# Minibinder designs against a bacterial plasmid stabilization protein

Target sequence: MGKFDIVVRPAARQDLKAIYNWISERASPAIAITYVRRIQSSYDALSDFPERGTRRDHLMTGLRTFGIDRRVTIAFRIDGSSVVILRILYGGRDLEGAIAEEKD

Starting binder sequence: SKKAFMKEFGLTESEVNKAVKKGGYKAAILAYLMKKGEYEIDVFSTEGGIKEFSAKSKKEAKKIILSLLKKFKNKNVSVALAKLED

Co-folded model of the target and the binder:
Amino acid sequence: MGKFDIVVRPAARQDLKAIYNWISERASPAIAITYVRRIQSSYDALSDFPERGTRRDHLMTGLRTFGIDRRVTIAFRIDGSSVVILRILYGGRDLEGAIAEEKD
Amino acid sequence: SKKAFMKEFGLTESEVNKAVKKGGYKAAILAYLMKKGEYEIDVFSTEGGIKEFSAKSKKEAKKIILSLLKKFKNKNVSVALAKLED
Repeated sequence: MGKFDIVVRPAARQDLKAIYNWISERASPAIAITYVRRIQSSYDALSDFPERGTRRDHLMTGLRTFGIDRRVTIAFRIDGSSVVILRILYGGRDLEGAIAEEKD
Repeated sequence: SKKAFMKEFGLTESEVNKAVKKGGYKAAILAYLMKKGEYEIDVFSTEGGIKEFSAKSKKEAKKIILSLLKKFKNKNVSVALAKLED
């Protein structure tokens, strides 16, 4: 069974919480949880298909990204047998800036 | 008191005794504050807010998640697991 483990980094954890809170405040918790589940399902799929998305090696060696509904960007990399979820960026948040923070 | 300290900080008697032996309750508080769970569990729900739990291992985290999912059977909750890194 060659599935990859999904590892969510602290910054991605905070990103997901911020997305839930943002949508809860502007729409409802019910709508927020539906969207959080879409995000979770999308990055959980990387356990089977880790090499999807667009390479962004110019920002960080091994970095890959993919989009959800043209609203969310998942930034991740493959580390051995793990897929490391680095950031979950909602709306027009700056990918370069977010990745620079993650390297610290 | 030891019992109140254990309850407030979620420490076992063994953990408190070890820290107290090394430097009293102040040392135990500092050890607790420096202690990090390796995993954080966030529960998102249709009722609002985010509930947080910590676990020291993936096995413990899975146990907590399964318990939470059973408790909230038929409710719209989602549970996220994150690994904390130093």

All structures and binding effects described here are computed rather than measured.

## 1. Thr46Ser

If tested, Thr46Ser is expected to come out ahead of the starting binder. This loop residue rests against target Ala30 both before and after losing its methyl group. Elsewhere, binder Asn76 gains a hydrogen bond to target Arg37, while binder Ser78 stops packing against that arginine. A smaller side chain may let the loop settle more easily. This design becomes the baseline.

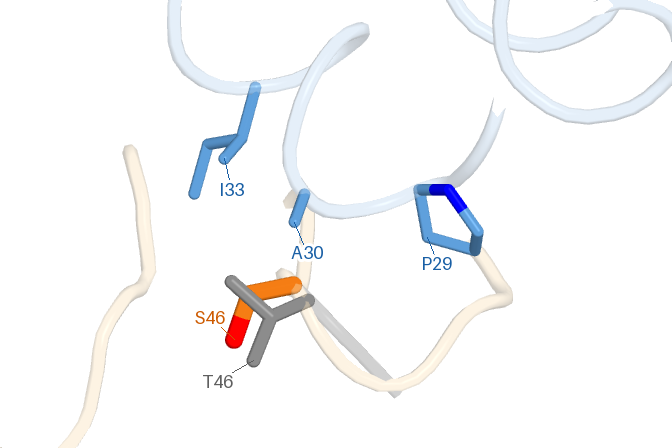
Thr46Ser near target Pro29, Ala30 and Ile33, with the old side chain gray, the new one orange and target residues blue. Each close-up shows one of several predicted models, with close polar atoms joined by dashes; the text follows the consensus of the predictions, so the two can differ.

## 2. Glu38Lys, Ser67Ala and Asn74Gly

With Glu38Lys, Ser67Ala and Asn74Gly applied, predicted binding goes up. The positions lie in strand 2, helix 3 and a loop, respectively, and none engages the target steadily in either form. Binder Leu84 newly packs against target Pro10, but the contacts do not reveal which mutation matters. All three are carried forward.

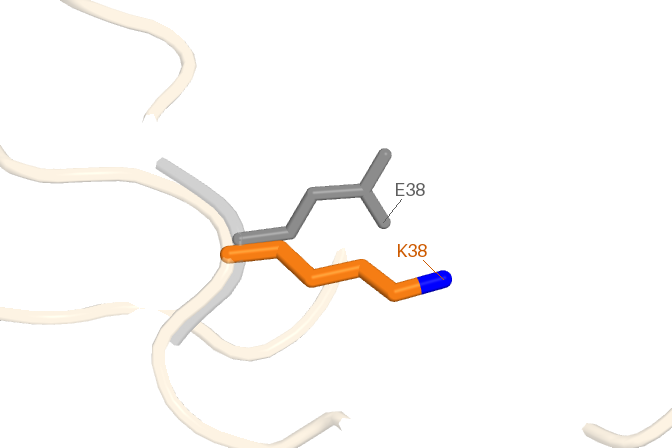
Glu38Lys, with no target residue close enough to be drawn.

## 3. Gly48Ser and Ser78Glu

Versus the baseline, the Gly48Ser and Ser78Glu variant is predicted to be a much weaker binder. Gly48, in strand 3, only grazes target Tyr20 and Pro29. Ser78, in strand 4, lies against target Ile33 and hydrogen-bonds to target Gln40. The variant cannot be placed reliably on the target, so its contacts are unknown. Either larger side chain could crowd the interface, and neither is kept.

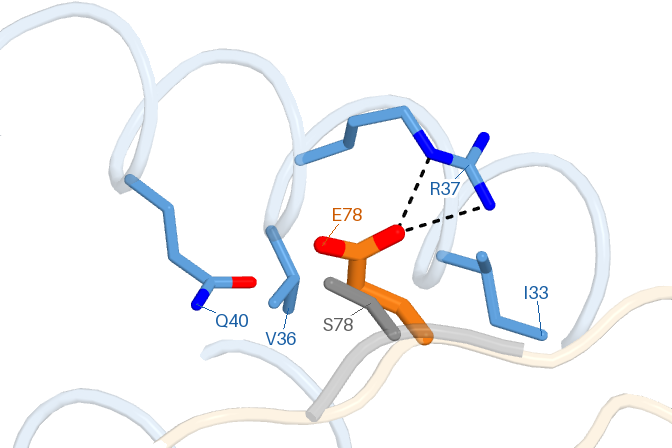
Ser78Glu with target Ile33, Val36, Arg37 and Gln40.

## 4. Ser46Gly

The predicted effect of Ser46Gly on affinity is beneficial. The loop gives up its packing against target Ala30 but keeps a backbone-to-backbone hydrogen bond with it, which needs no side chain. Binder Phe44 now also reaches target Ile33. Glycine's small size and flexibility plausibly allow a closer approach to the target helix. This design is the new baseline.

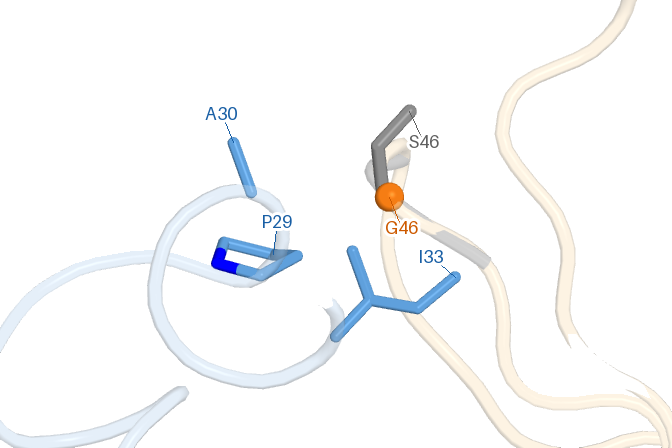
Ser46Gly beside target Pro29, Ala30 and Ile33.

## 5. Leu30Ser and Glu85Arg

Leu30Ser with Glu85Arg reads as a probable gain in predicted affinity. Binder position 30, in strand 1, has no stable target contact as either residue. Glu85, in strand 4, only brushes target Arg9, and its replacement has no lasting partner. The contacts do not explain the gain. Both mutations enter the baseline.

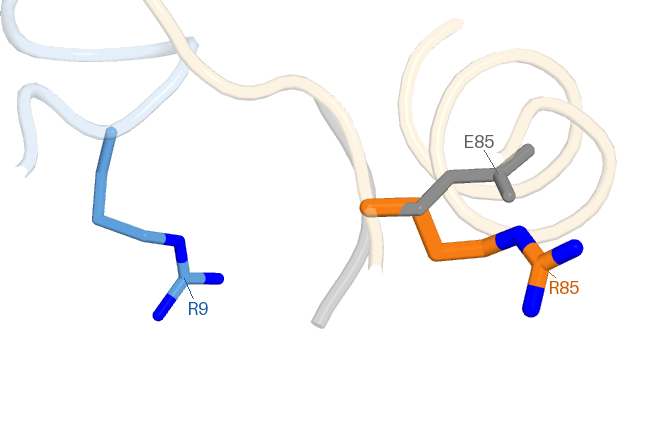
Glu85Arg and target Arg9.

## 6. Gly46Leu

Gly46Leu seems to hurt predicted binding severely. Leucine packs against target Ala30 and Ile33, but the backbone hydrogen bond to Ala30 disappears, and binder Phe44 and Ser78 both lose Ile33. New contacts from binder Asp42 to target Lys17 and binder Leu84 to target Pro10 do not compensate. The bulky side chain probably props the loop away from the helix. Gly46 stays.

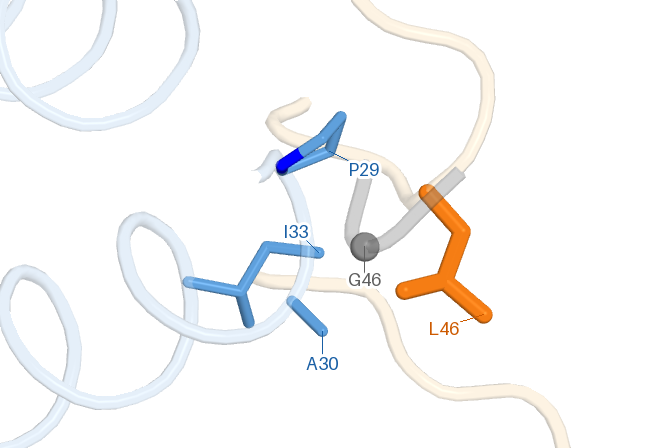
Gly46Leu with target Pro29, Ala30 and Ile33.

## 7. Ser30Leu, Gly46Thr and Val79Phe

If tested together, Ser30Leu, Gly46Thr and Val79Phe are expected to fall far behind the baseline. Binder position 30 remains out of steady contact, and position 79, in strand 4, keeps its backbone hydrogen bond to target Gln40. Thr46 trades the backbone bond to target Ala30 for packing, while binder Phe44 and Ser78 again lose target Ile33. The resemblance to Gly46Leu suggests crowding at the loop, although the other mutations may contribute. None is retained.

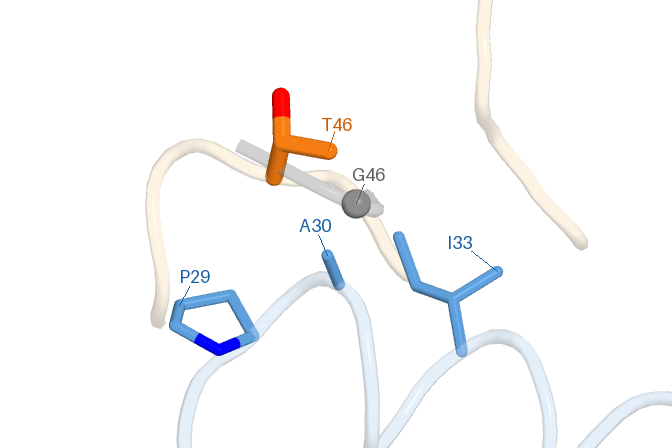
Gly46Thr near target Pro29, Ala30 and Ile33.

## 8. Asn76Asp

When Asn76Asp is applied, predicted binding stays essentially flat. This loop residue remains against target Ile33, and its hydrogen bond to target Arg37 becomes a salt bridge. The added attraction may be offset by the cost of stripping water from a charged group. The baseline keeps Asn76.

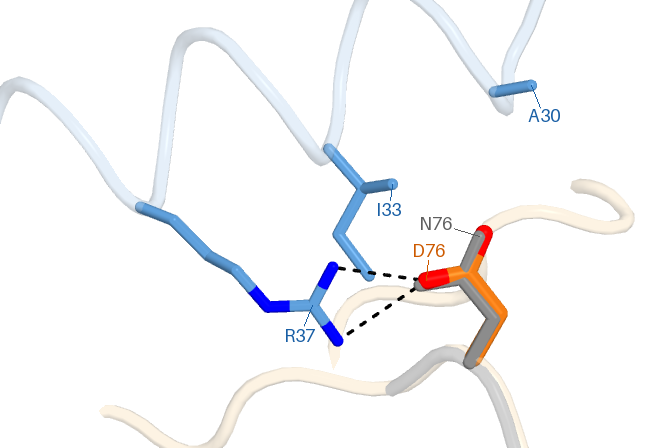
Asn76Asp with target Ala30, Ile33 and Arg37.

## 9. Ala80Arg

Relative to the baseline, the Ala80Arg variant is predicted to bind far more weakly. Alanine, in strand 4, makes only glancing contact with target Leu16 and Gln40. Arginine packs against Gln40, hydrogen-bonds to it and forms a salt bridge with target Asp44, but binder Val79 loses its backbone bond to Gln40. In this pose, accommodating the long side chain may cost more than its contacts return. The baseline is unchanged.

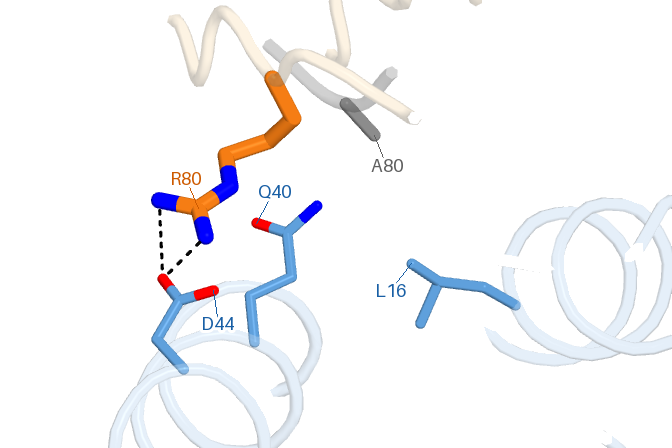
Ala80Arg with target Leu16, Gln40 and Asp44.

## 10. Asp42Thr

The computed effect of Asp42Thr on affinity is strongly detrimental. Asp42, in strand 2, forms a salt bridge with target Arg13, whereas neutral threonine only skims Arg13 and Lys17. Binder Phe44 also loses target Ile33. This basic patch of the target helix appears to need a negative partner here, and Asp42 is retained.

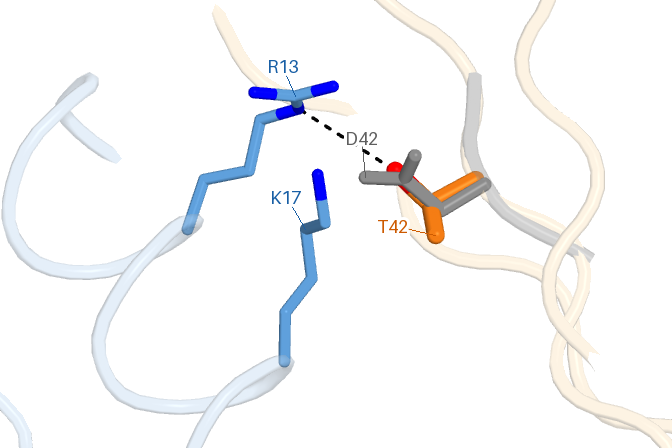
Asp42Thr facing target Arg13 and Lys17.

## 11. Lys26Arg, Lys58Glu and Leu84Ile

Lys26Arg, Lys58Glu and Leu84Ile together probably make no real difference to predicted affinity. Binder loop position 26 has no steady contact either way, and the charge reversal in helix 3 removes only a marginal contact with target Asp5. In strand 4, Ile84 sits more firmly against target Pro10 than leucine does. These small changes may be negligible or may cancel. None is adopted.

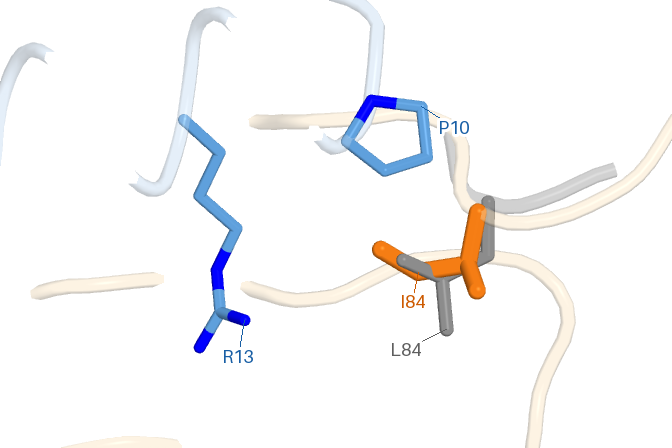
Leu84Ile near target Pro10 and Arg13.

## 12. Lys22Asp, Gly46Ser and Ala80Arg

The combination of Lys22Asp, Gly46Ser and Ala80Arg seems to help predicted binding. The binder shifts on the target. Loop position 22 has no steady contact before or after, and Ser46 gives up the backbone bond to target Ala30, only brushing Pro29, Ala30 and Ile33. Arg80 lies against target Gln40, hydrogen-bonds to Ser41 and pairs with Asp44, despite the like charge of nearby Arg37.

Binder Tyr25 now packs against and hydrogen-bonds to target Arg37, and binder Ser30 bonds to target Gln40. The contacts from binder Phe44, Glu52 and Asn76 to target Ile33, Arg13 and Arg37, respectively, are lost. Ala80Arg alone is unfavorable, as is serine relative to glycine in design 4, so the gain probably depends on the combination and its new pose. All three mutations enter the baseline.

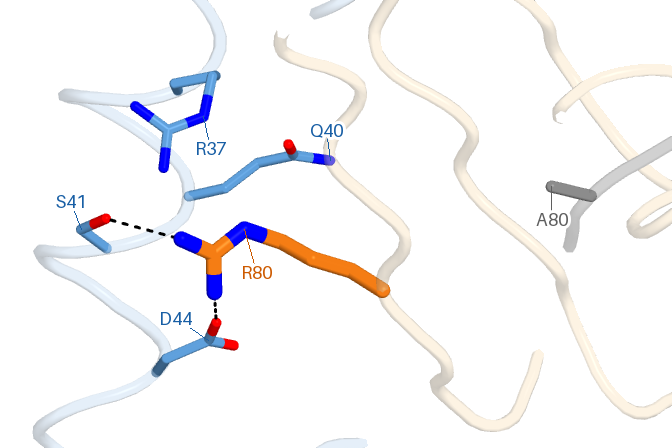
Ala80Arg with target Arg37, Gln40, Ser41 and Asp44, the old binder superimposed on the new pose.

## 13. Glu52Asp

If tested, Glu52Asp is expected to finish far behind the baseline. This strand 3 residue keeps its salt bridge with target Lys17, but the pose moves. Binder Tyr25 loses target Arg37 and binder Ser30 loses target Gln40, while earlier contacts return at binder Ser46, Asn76 and Ser78. The shorter acid may reach Lys17 only by drawing the binder out of its favored position. Glu52 stays.

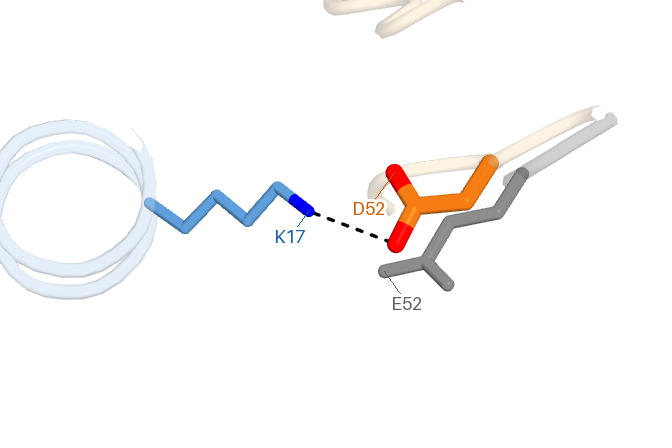
Glu52Asp and target Lys17.

## 14. Glu15Arg

With Glu15Arg applied, predicted binding holds about level. The charge reversal in helix 2 removes a salt bridge to target Arg38 and leaves no stable contact. Binder Arg80 exchanges its hydrogen bond to target Ser41 for packing against target Tyr43. The lost salt bridge apparently contributes little. The mutation is not carried forward.

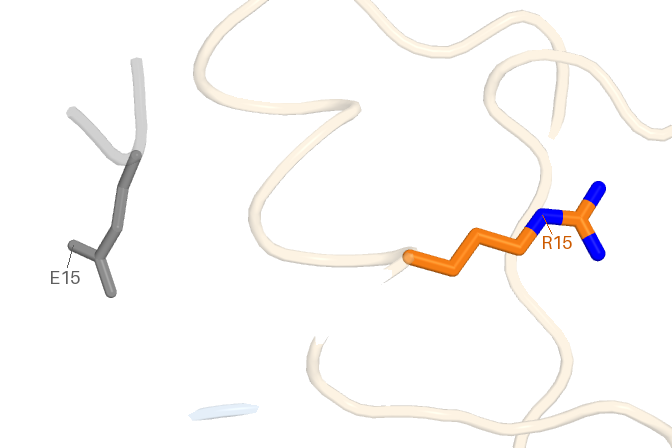
Glu15Arg, with the old binder superimposed on the new pose and no target residue close enough to be drawn.

## 15. Arg85Gln

Against the baseline, the Arg85Gln variant is predicted to be a far weaker binder. In the baseline pose, Arg85 lies against target Val7 and its backbone hydrogen-bonds to Val8 and Arg9. Glutamine keeps none of these contacts. Binder Lys83 also loses its backbone bond to target Ile6, and binder Tyr25 and Ser78 loosen from target Arg37. The arginine side chain may hold strand 4 in register with the target strand, and it is retained.

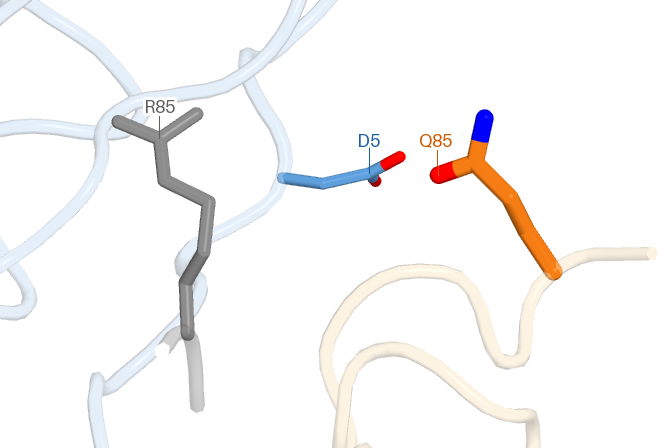
Arg85Gln with target Asp5, the old binder superimposed on the new pose.

## 16. Lys26Leu, Glu40Ser and Phe44Met

The predicted effect of Lys26Leu, Glu40Ser and Phe44Met on affinity is strongly detrimental. Binder position 26 loses a faint contact with target Ile33. In strand 2, Ser40 offers target Arg13 only a hydrogen bond in place of a salt bridge and packing. Met44 still meets target Leu16, Tyr20 and Val36, but not Lys17.

The pose shifts, and binder Tyr25, Ser30 and Tyr32 lose contacts with target Arg37, Gln40 and Val8, respectively. Removing the charge or the aromatic ring could each account for the loss. The baseline stands.

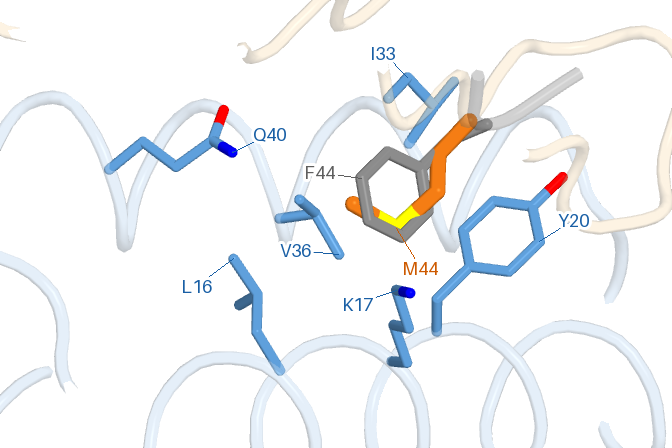
Phe44Met among target Leu16, Lys17, Tyr20, Ile33, Val36 and Gln40.

## 17. Gly48Asn and Leu84Tyr

Gly48Asn with Leu84Tyr reads as a probable loss in predicted affinity. Asn48 lacks glycine's light contacts with target Tyr20 and Pro29. Leu84 nestles against target Val8, Pro10 and Arg13, whereas tyrosine misses Val8. Binder Lys83 and Asp86 gain contacts with target Asp5 and Arg9, respectively. The ring may fit poorly, or position 48 may need glycine, a possibility design 3 also leaves open. Neither mutation is kept.

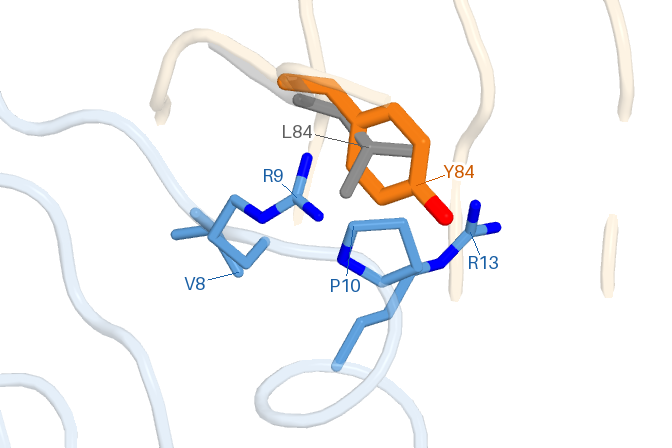
Leu84Tyr with target Val8, Arg9, Pro10 and Arg13.

## 18. Ala82Val and Arg85Lys

Ala82Val with Arg85Lys appears to hurt predicted binding badly. Both lie in strand 4. Val82 loses alanine's slight contacts with target Ile6 and Val8, and Lys85 keeps none of arginine's contacts with target Val7, Val8 and Arg9. Binder Tyr25 leaves target Arg37, and binder Arg80 loses its bond to target Ser41. Taken with Arg85Gln, this suggests that positive charge alone cannot replace arginine, although Val82 may share responsibility. Both are discarded.

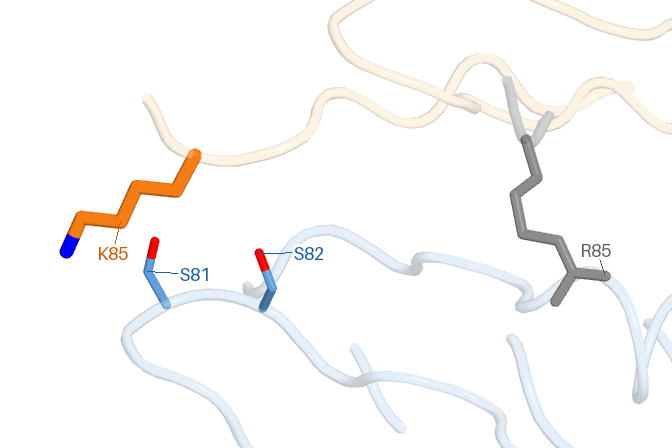
Arg85Lys with target Ser81 and Ser82, the old binder superimposed on the new pose.

## 19. Glu40Asp

If tested, Glu40Asp is expected to come out about level with the baseline. Aspartate preserves both the packing and the salt bridge with target Arg13, and binder Ala28 gains a contact with target Ile33. Unlike position 52, this site appears to accept either length of acid. The baseline keeps Glu40.

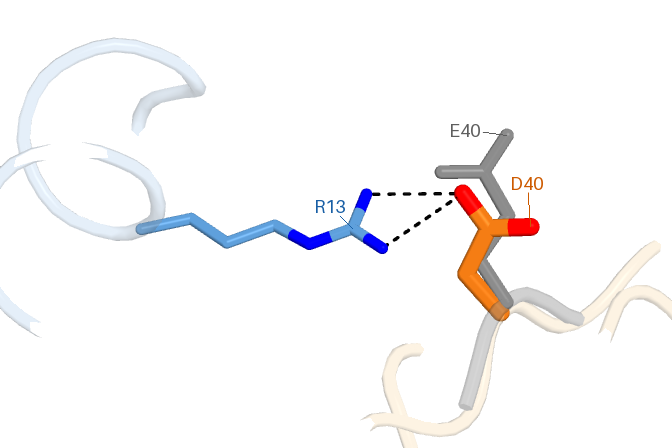
Glu40Asp and target Arg13.

## Final design and target preferences

The best binder overall is design 12: SKKAFMKEFGLTESEVNKAVKDGGYKAAISAYLMKKGKYEIDVFSSEGGIKEFSAKSKKEAKKIILALLKKFKGKNVSVRLAKLRD

It differs from the start by Lys22Asp, Leu30Ser, Glu38Lys, Thr46Ser, Ser67Ala, Asn74Gly, Ala80Arg and Glu85Arg. Its predicted binding is far stronger, and its interface is modelled with confidence.

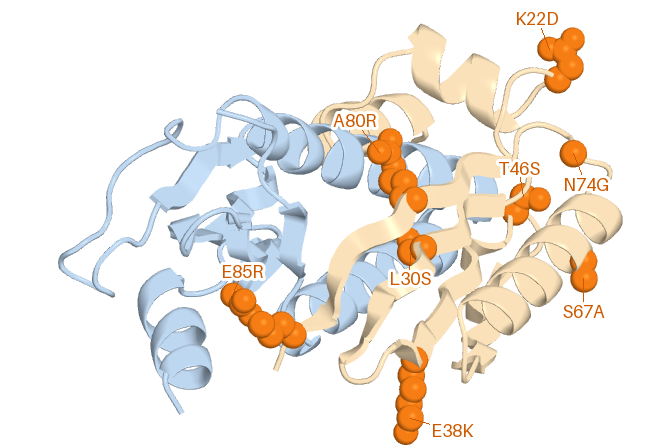
The final complex, with the target pale blue, the binder pale orange and side chains that differ from the start as orange spheres.

The predictions favor acidic binder residues facing target Arg13 and Lys17: aspartate at 42, glutamate at 52 and either acid at 40. Beside them, binder Phe44 covers target Leu16, Lys17, Tyr20 and Val36, supported by binder Ile50. Binder Phe5, Phe9 and Leu11 add further packing, although they are never varied.

Along target residues 6 to 10, the models favor backbone pairing through binder Lys83 and Arg85, with an aliphatic side chain at 84. Binder Tyr25 on target Arg37 and binder Ser30 on target Gln40 accompany the best pose. Arginine at binder position 80 reaches target Asp44, but is favored only alongside Asp22 and Ser46.

The predictions argue against anything larger than serine at binder position 46, neutralizing Asp42, shortening Glu52 and replacing Arg85. More tentatively, since these positions change only in combinations, they favor keeping Phe44, Gly48, Ser78 and Ala82. An added salt bridge is not enough if it disturbs the surrounding fit.